The binder covers a patch on a (S)-ureidoglycine aminohydrolase cupin domain-containing protein from Pseudomonadota, where several strands meet a short helical turn and loops that contain proline. Nonpolar side chains are mixed here with polar and charged ones.

Target sequence: MSITQLSTSLRQQDMQAIGPVTNLGAIIESGDVQAYALGTFGAPTDPVSAGYFGVTRGVFRMTYPFNEQATVVHGVVKLTDVAAGTSVTYRAGDSWFVTQGTEVLWEIESDFFIKHFFAVVK

Starting binder, a 121-residue nanobody (VHH): ELQLVESGGGLVQAGGSLTVSCAASGFTSDIFRKGWSRQAPGKERELVAGIIWNGVKVYADTVKGRFTISRDNAKNTLYLQMNSLKPEDTAMYYCARTVYDREERLFYVYWGQGTQVTVSG

Modelled complex:
């Protein structure tokens, strides 16, 4: 298959619950922050991968293990680049690029949040 | 056949140390996470420590600073060094692996049979 359609109508029930975000190496600052996944390319352990990431309301930190382009599919998130001290709020249709090694504070401002990401490990 | 076999549990005095081991065999799938969980009588199983595919280690707050997770990839073995043991560390210790199935695009968790650690006070 050379073309994969990426749905923008994906919902929480379409994704696999994979436990708290600490299972992914994140540090929870508040809330019962549960992660959800649905892969679209490769495996998470590959140098190049893509998928949907879903998460419930809360606040957590993570240091990015890869370079990532992401587009918000559902919900609202405020991301803070911890080193720069700058914050941006992203909604469905908004995108970001984040470099490997960046420490980011995530504040999920909706009941559920979904992004599609494309990740490359340098 | 996928197997996870824990060993090294036993009876130890409070303040003592113990290392538990988990030998893995038959795993050919992508290994997302390796870890240790524990379950005390009448309580739910709780995460103790884990190593994620990118090498990041995580610890439960109740064991941080006292327990150290490590691995020997050549022997396909996961270790948990437990120091300054307390009676509340008494539990069955289970190792686990989370693998990703590329065809199903699903994560699966495999558990060992467990090894008992008893800390007498």
């Amino acid at each position: 298959m050379s073309i994969t359609q990426l749905s923008t109508s994906l919902r929480q029930q379409d994704m696999q619950a994979i436990g708290p975000v600490t299972n992914l190496g994140a540090i929870i600052e508040s809330g019962d922050v549960q992660a959800y996944a649905l892969g679209t390319f490769g495996a998470p352990t590959d140098p190049v991968s893509a998928g949907y990431f879903g998460v419930t309301r809360g606040v957590f930190r993570m240091t990015y293990p890869f370079n990532e382009q992401a587009t918000v599919v559902h919900g609202v998130v405020k991301l803070t680049d911890v080193a720069a001290g700058t914050s941006v709020t992203y909604r469905a249709g908004d995108s970001w690029f984040v470099t490997q090694g960046t420490e980011v504070l995530w504040e999920i401002e909706s009941d559920f949040f979904i992004k599609h990401f494309f990740a490359v490990v340098k | 056949e996928l197997q996870l076999v824990e060993s090294g549990g036993g009876l130890v005095q409070a303040g003592g140390s113990l290392t538990v081991s988990c030998a893995a065999s038959g795993f050919t799938s992508d290994i997302f996470r390796k870890g240790w969980s524990r379950q005390a009588p009448g309580k739910e199983r709780e995460l103790v420590a884990g190593i994620i595919w990118n090498g990041v280690k995580v610890y439960a707050d109740t064991v941080k600073g006292r327990f150290t997770i490590s691995r020997d990839n050549a022997k396909n073995t996961l270790y948990l060094q437990m120091n300054s043991l307390k009676p509340e560390d008494t539990a069955m210790y289970y190792c686990a692996r989370t693998v990703y199935d590329r065809e199903e695009r699903l994560f699966y968790v495999y558990w060992g049979q467990g090894t008992q650690v008893t800390v007498s006070g």

All structures and binding outcomes described here are computed predictions, and none comes from an experiment. Residues are numbered sequentially along each chain, not by an antibody scheme. Each candidate is made from and compared with the reference, the best design so far, which is initially the starting binder.

The first candidate carries Y100->R in CDR3, where the tyrosine rests against target A43 and P44. Predicted affinity decreases sharply. The calculation finds no reliable placement for this binder, so no contacts can be assigned to the arginine. An aromatic face probably suits the nonpolar alanine and proline much better than a flexible, charged chain does.

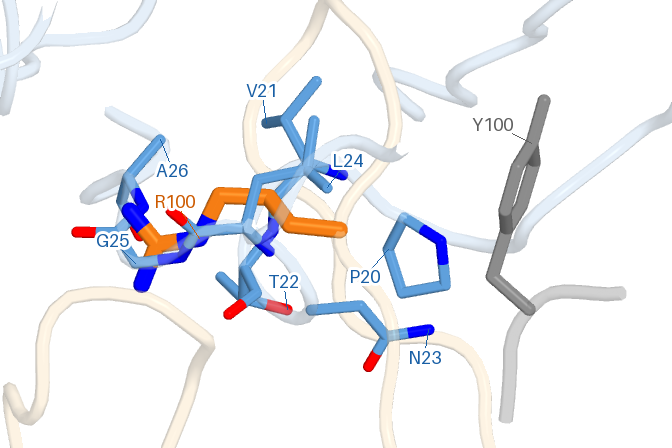
Y100->R is overlaid on the reference pose near target P20 through A26, with the old side chain gray, the new one orange and target residues blue. Only one of the repeated predictions is pictured each time, with dashes for its possible hydrogen bonds; only those that persist from model to model count as bonds in the text.

In CDR1, R33->P replaces an arginine that lies against target N23. This candidate is a far poorer predicted binder. The proline meets target L24 and the pose shifts: binder F32 and I52 lose L24, while binder I31 and F32 reach target T45 and binder L47 reaches target T22. Proline restricts the backbone and lacks an amide hydrogen, so it may distort the loop.

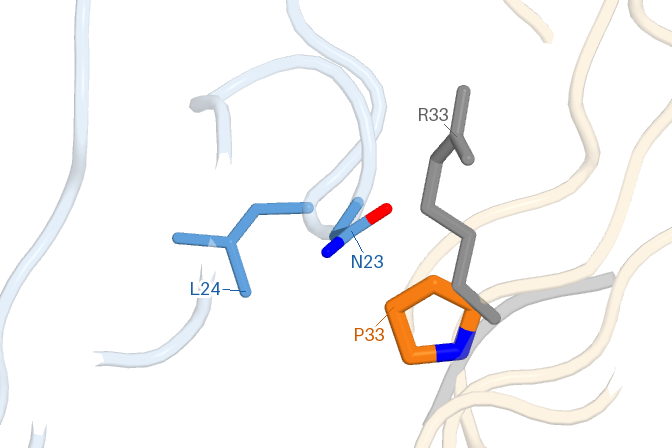
R33->P is shown beside target N23 and L24, with the old binder laid onto the new pose.

L106->R puts a charge on a CDR3 position that contacts target Q16. Predicted affinity is essentially unchanged. The arginine keeps that contact, probably because the hydrocarbon part of its chain can stand in for leucine, and the reference retains L106.

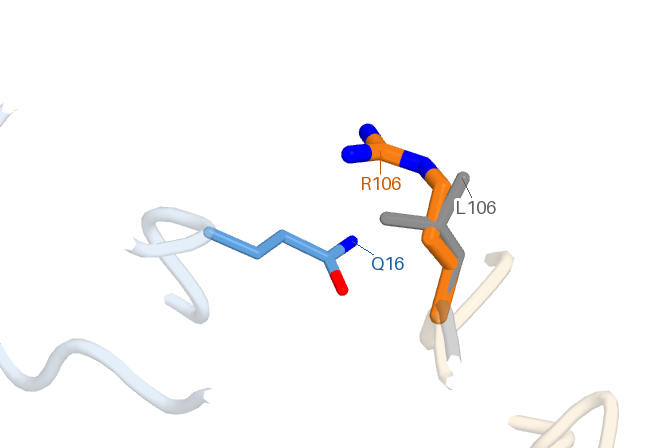
L106->R is shown next to target Q16.

N54->A shortens a CDR2 side chain that sits against target P65. The calculation disfavors the edit. Alanine only grazes the proline, which suggests that a methyl group is too short to fill the space the asparagine occupies.

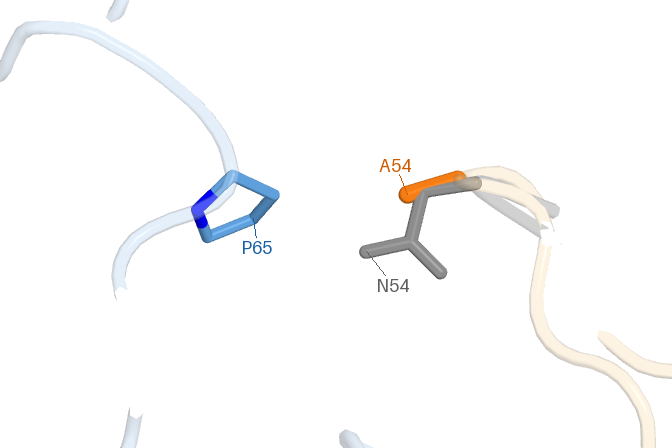
N54->A is shown with target P65.

F107->H alters a CDR3 residue whose ring contacts target Q16, I18 and P44 and whose backbone hydrogen-bonds to Q16. Predicted affinity is much lower, and the model yields no dependable pose. Histidine keeps a flat ring but is smaller and more polar, likely a poor match for the isoleucine and proline surfaces.

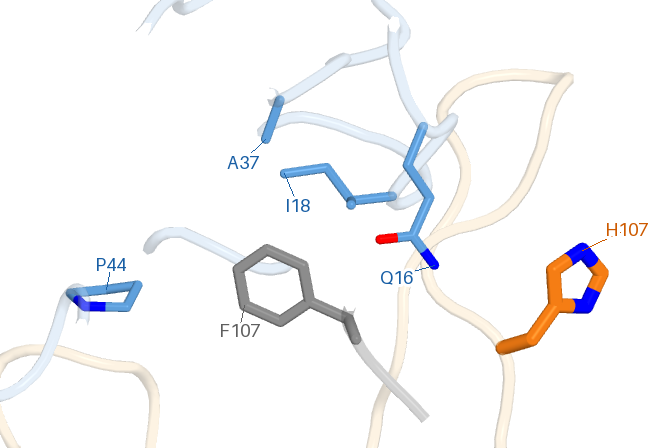
F107->H is overlaid on the reference pose among target Q16, I18, A37 and P44.

The next edit, F32->S, removes a CDR1 ring that touches target L24 and P44. The result is a poorer predicted binder. Serine holds no lasting contact with the target, presumably because it is too small and polar to cover either nonpolar side chain.

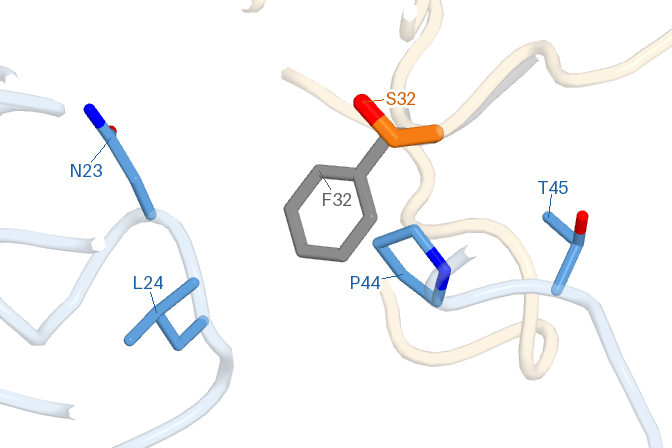
F32->S is shown with target N23, L24, P44 and T45.

R102->E reverses the charge of a CDR3 residue that lies against target A43 and forms a salt bridge with target D46. Predicted affinity decreases. The glutamate contacts target G42 and remains near D46, so the likely cost is the exchange of an attractive pair for two neighboring negative charges.

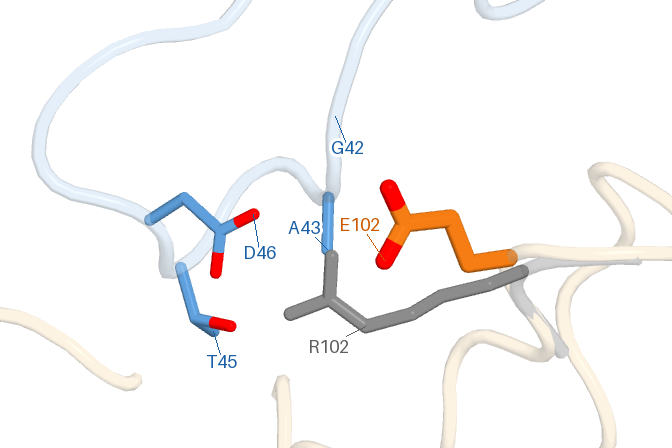
R102->E is shown beside target G42, A43, T45 and D46.

F107->T places a small, branched side chain where phenylalanine contacts target Q16, I18 and P44. The calculation strongly disfavors this candidate and cannot position it with confidence. As with histidine, the probable cause is the loss of a broad hydrophobic surface.

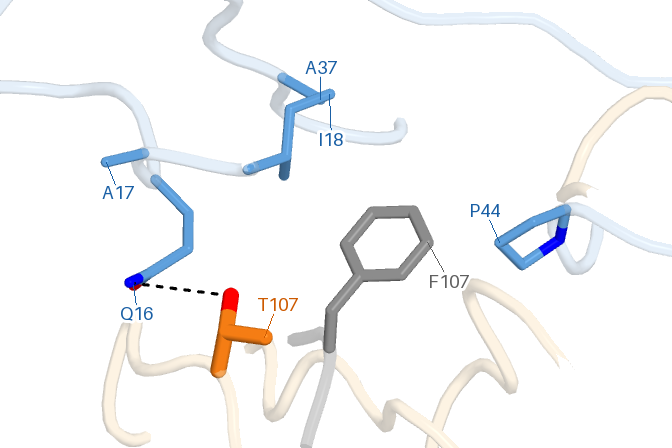
F107->T is shown with target Q16, A17, I18, A37 and P44.

V56->A trims a CDR2 residue that has no consistent target contact in the reference. Predicted affinity stays about level, and the edit is not kept. Alanine also stays clear of the target, so in this pose there seems to be little to lose or gain.

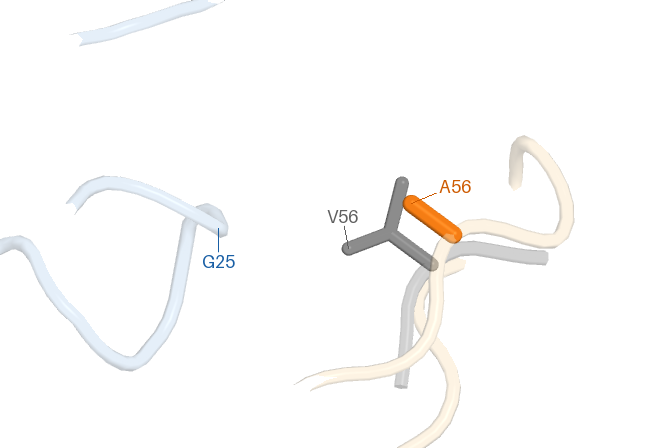
V56->A is shown with target G25.

I31->Q makes a CDR1 position polar where the isoleucine only brushes target T45. The calculation has no clear preference, leaving the reference as it is. Glutamine makes the same marginal contact, consistent with a largely exposed position at the rim of the interface.

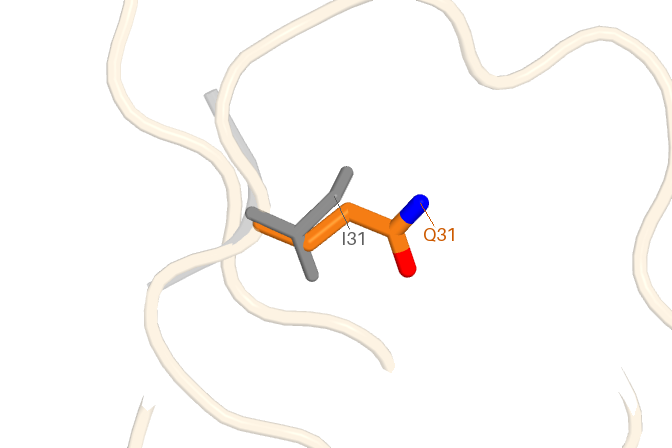
I31->Q is shown with no target residue near enough to be drawn.

Y100->W exchanges the CDR3 tyrosine over target A43 and P44 for a larger aromatic residue. Predicted affinity increases, and this candidate becomes the reference. Tryptophan contacts the same pair, but the pose shifts. Binder R33 gains a hydrogen bond to the backbone of target N23, and binder framework residue L47 meets target T22 and I27. Binder D30 is no longer near the like charge of target D46, while binder I52 loses target L24 and binder R105 loses target T40. The broader ring may cover the alanine and proline more fully, although that effect cannot be separated from the repositioning.

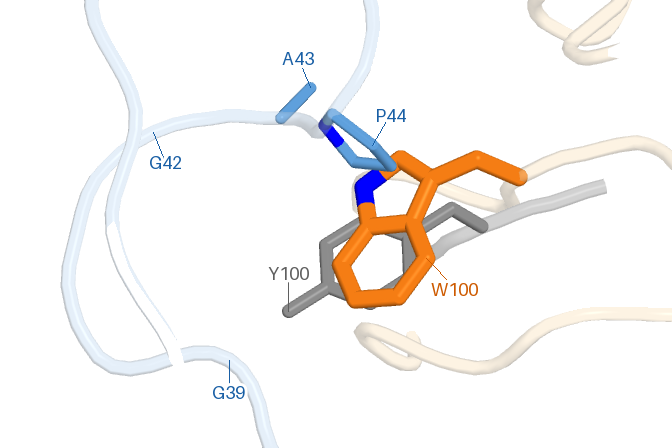
Y100->W is shown with target G39, G42, A43 and P44.

With W100 in place, F107->L replaces a ring that now contacts target I18, L24, A37 and P44. Predicted affinity is lower. Leucine preserves the backbone hydrogen bond to target Q16 but, of those nonpolar partners, keeps only I18. Hydrophobic character alone appears insufficient, and the site probably also needs the reach of the phenyl ring.

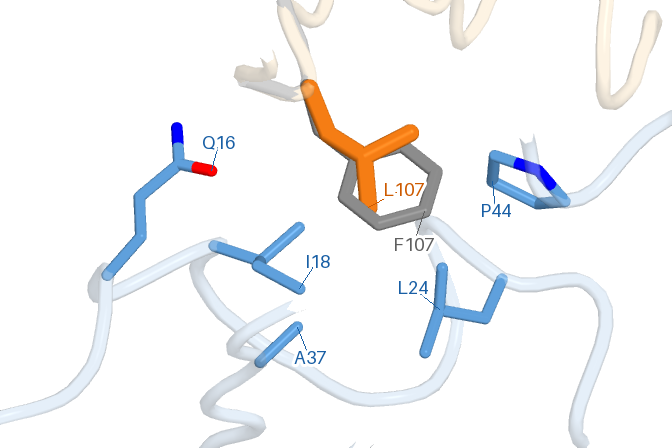
F107->L is shown among target Q16, I18, L24, A37 and P44.

R33->T shortens a CDR1 residue that contacts target N23 and L24 and hydrogen-bonds to the N23 backbone. The candidate is a comparable predicted binder and is not carried forward. Threonine retains both the hydrogen bond and the L24 contact. Arginine's length and charge therefore seem dispensable, which supports a backbone explanation for the proline result.

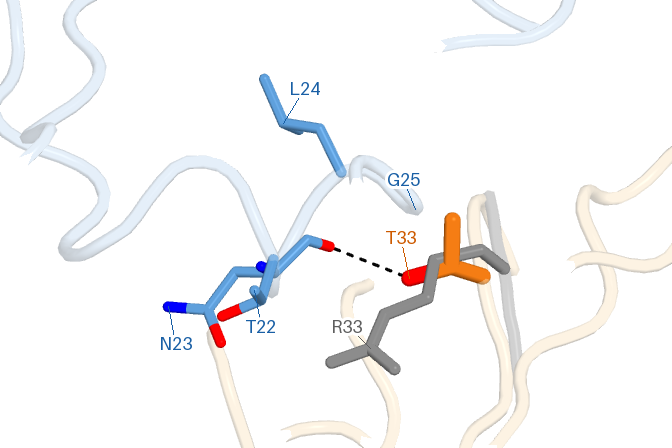
R33->T is shown beside target T22, N23, L24 and G25.

F32->I substitutes an aliphatic side chain for the CDR1 ring against target L24 and P44. There is little change in predicted affinity, so F32 stays. Isoleucine keeps P44 and loses L24, while binder W53 gains a contact with target P65. Taken with the serine candidate, this suggests that position 32 needs hydrophobic bulk but not necessarily a ring.

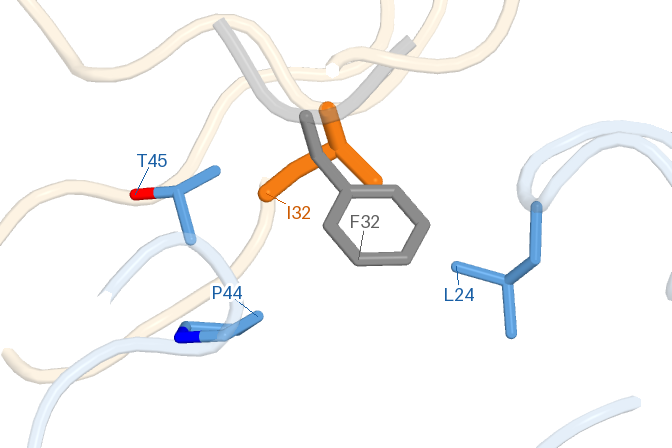
F32->I is shown with target L24, P44 and T45.

V109->Y enlarges a CDR3 residue that rests on target N23. A large decrease in predicted affinity follows. The tyrosine leaves N23 and merely skims target Q16, A17 and I18. Binder R105 regains target T40, but binder L47, I52 and V56 lose target I27, P65 and T63, respectively. The ring may not fit the space that valine fills, disturbing the seating of distant parts of the binder.

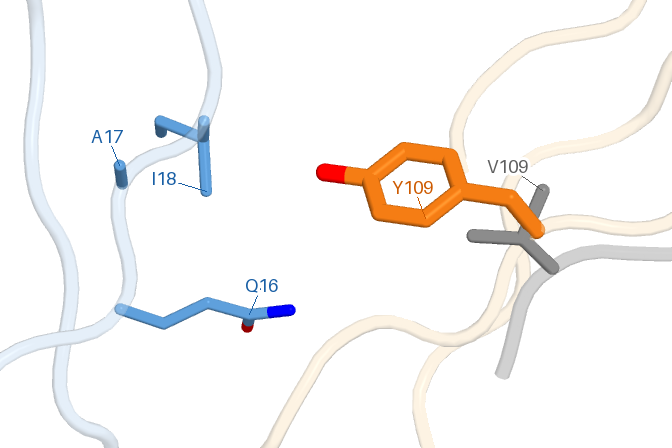
V109->Y is shown near target Q16, A17 and I18, with the old binder laid onto the new pose.

I52->Y enlarges a CDR2 residue that contacts target P65 in the current reference. The calculation favors this candidate, which becomes the reference and carries both Y52 and W100. Tyrosine keeps P65, extends to target L24 and hydrogen-bonds to the L24 backbone. Nearby, binder W53 gains a hydrogen bond to the backbone of target T45 and a contact with P65, binder V58 meets target T63, and binder N54 gives up its packing against P65. The likely advantage is a ring long enough to bridge the leucine and proline, tipped with a hydroxyl that can pair with the backbone.

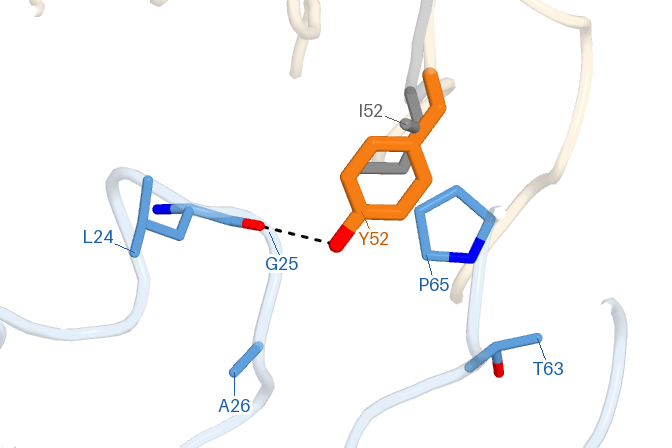
I52->Y is shown with target L24, G25, A26, T63 and P65.

K57->D reverses the charge of a CDR2 residue in glancing contact with target T63. Predicted affinity is about the same, and the reference keeps K57. Aspartate touches T63 just as lightly, suggesting that charge matters little here. Binder Y59 loses its backbone hydrogen bond to target R61, and the contacts do not explain why this carries no evident cost.

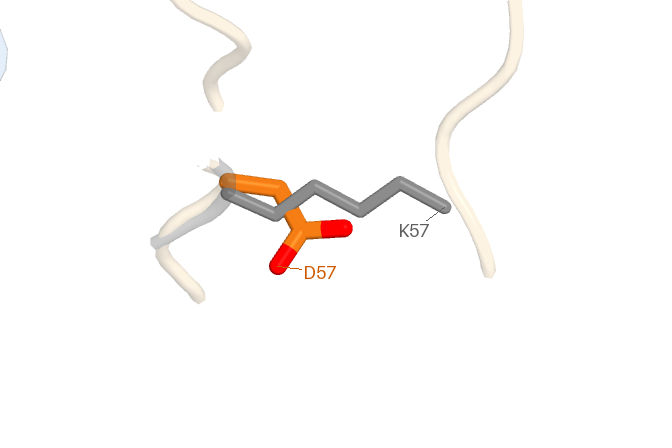
K57->D is shown with no target residue within drawing distance.

The best design overall is I52->Y + Y100->W, a far better predicted binder than the start, with a confidently modelled interface.

Final sequence: ELQLVESGGGLVQAGGSLTVSCAASGFTSDIFRKGWSRQAPGKERELVAGIYWNGVKVYADTVKGRFTISRDNAKNTLYLQMNSLKPEDTAMYYCARTVWDREERLFYVYWGQGTQVTVSG

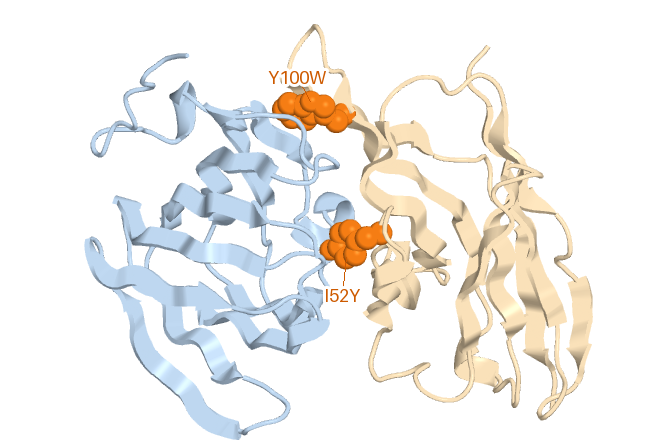
The final complex is shown with the target pale blue, the binder pale orange and the side chains from I52->Y + Y100->W as orange spheres.

The predictions favor a binder that covers the nonpolar surface around target I18, L24, A43, P44 and P65 with large side chains. In CDR3, this means phenylalanine at 107 and an aromatic residue at 100, with tryptophan preferred to tyrosine. In CDR2, it means tyrosine at 52, combining packing with a hydrogen bond to the target backbone, and asparagine over alanine at 54. CDR1 position 32 needs hydrophobic bulk, which phenylalanine or isoleucine can supply, and arginine at binder position 102 complements target D46. The final model also includes packing by binder W53 and L47, and salt bridges from binder D61 and K64 to target R61 and E103, respectively, although no candidate tests these positions.

The predictions disfavor smaller or more polar residues at binder position 107, arginine at 100, serine at 32, a negative charge at 102, proline at 33 and a bulky ring in place of the compact V109. The edits tried at binder positions 31, 56, 57 and 106, along with threonine at 33, leave predicted affinity about unchanged, though V56 contacts the target in the final model and may be less tolerant there.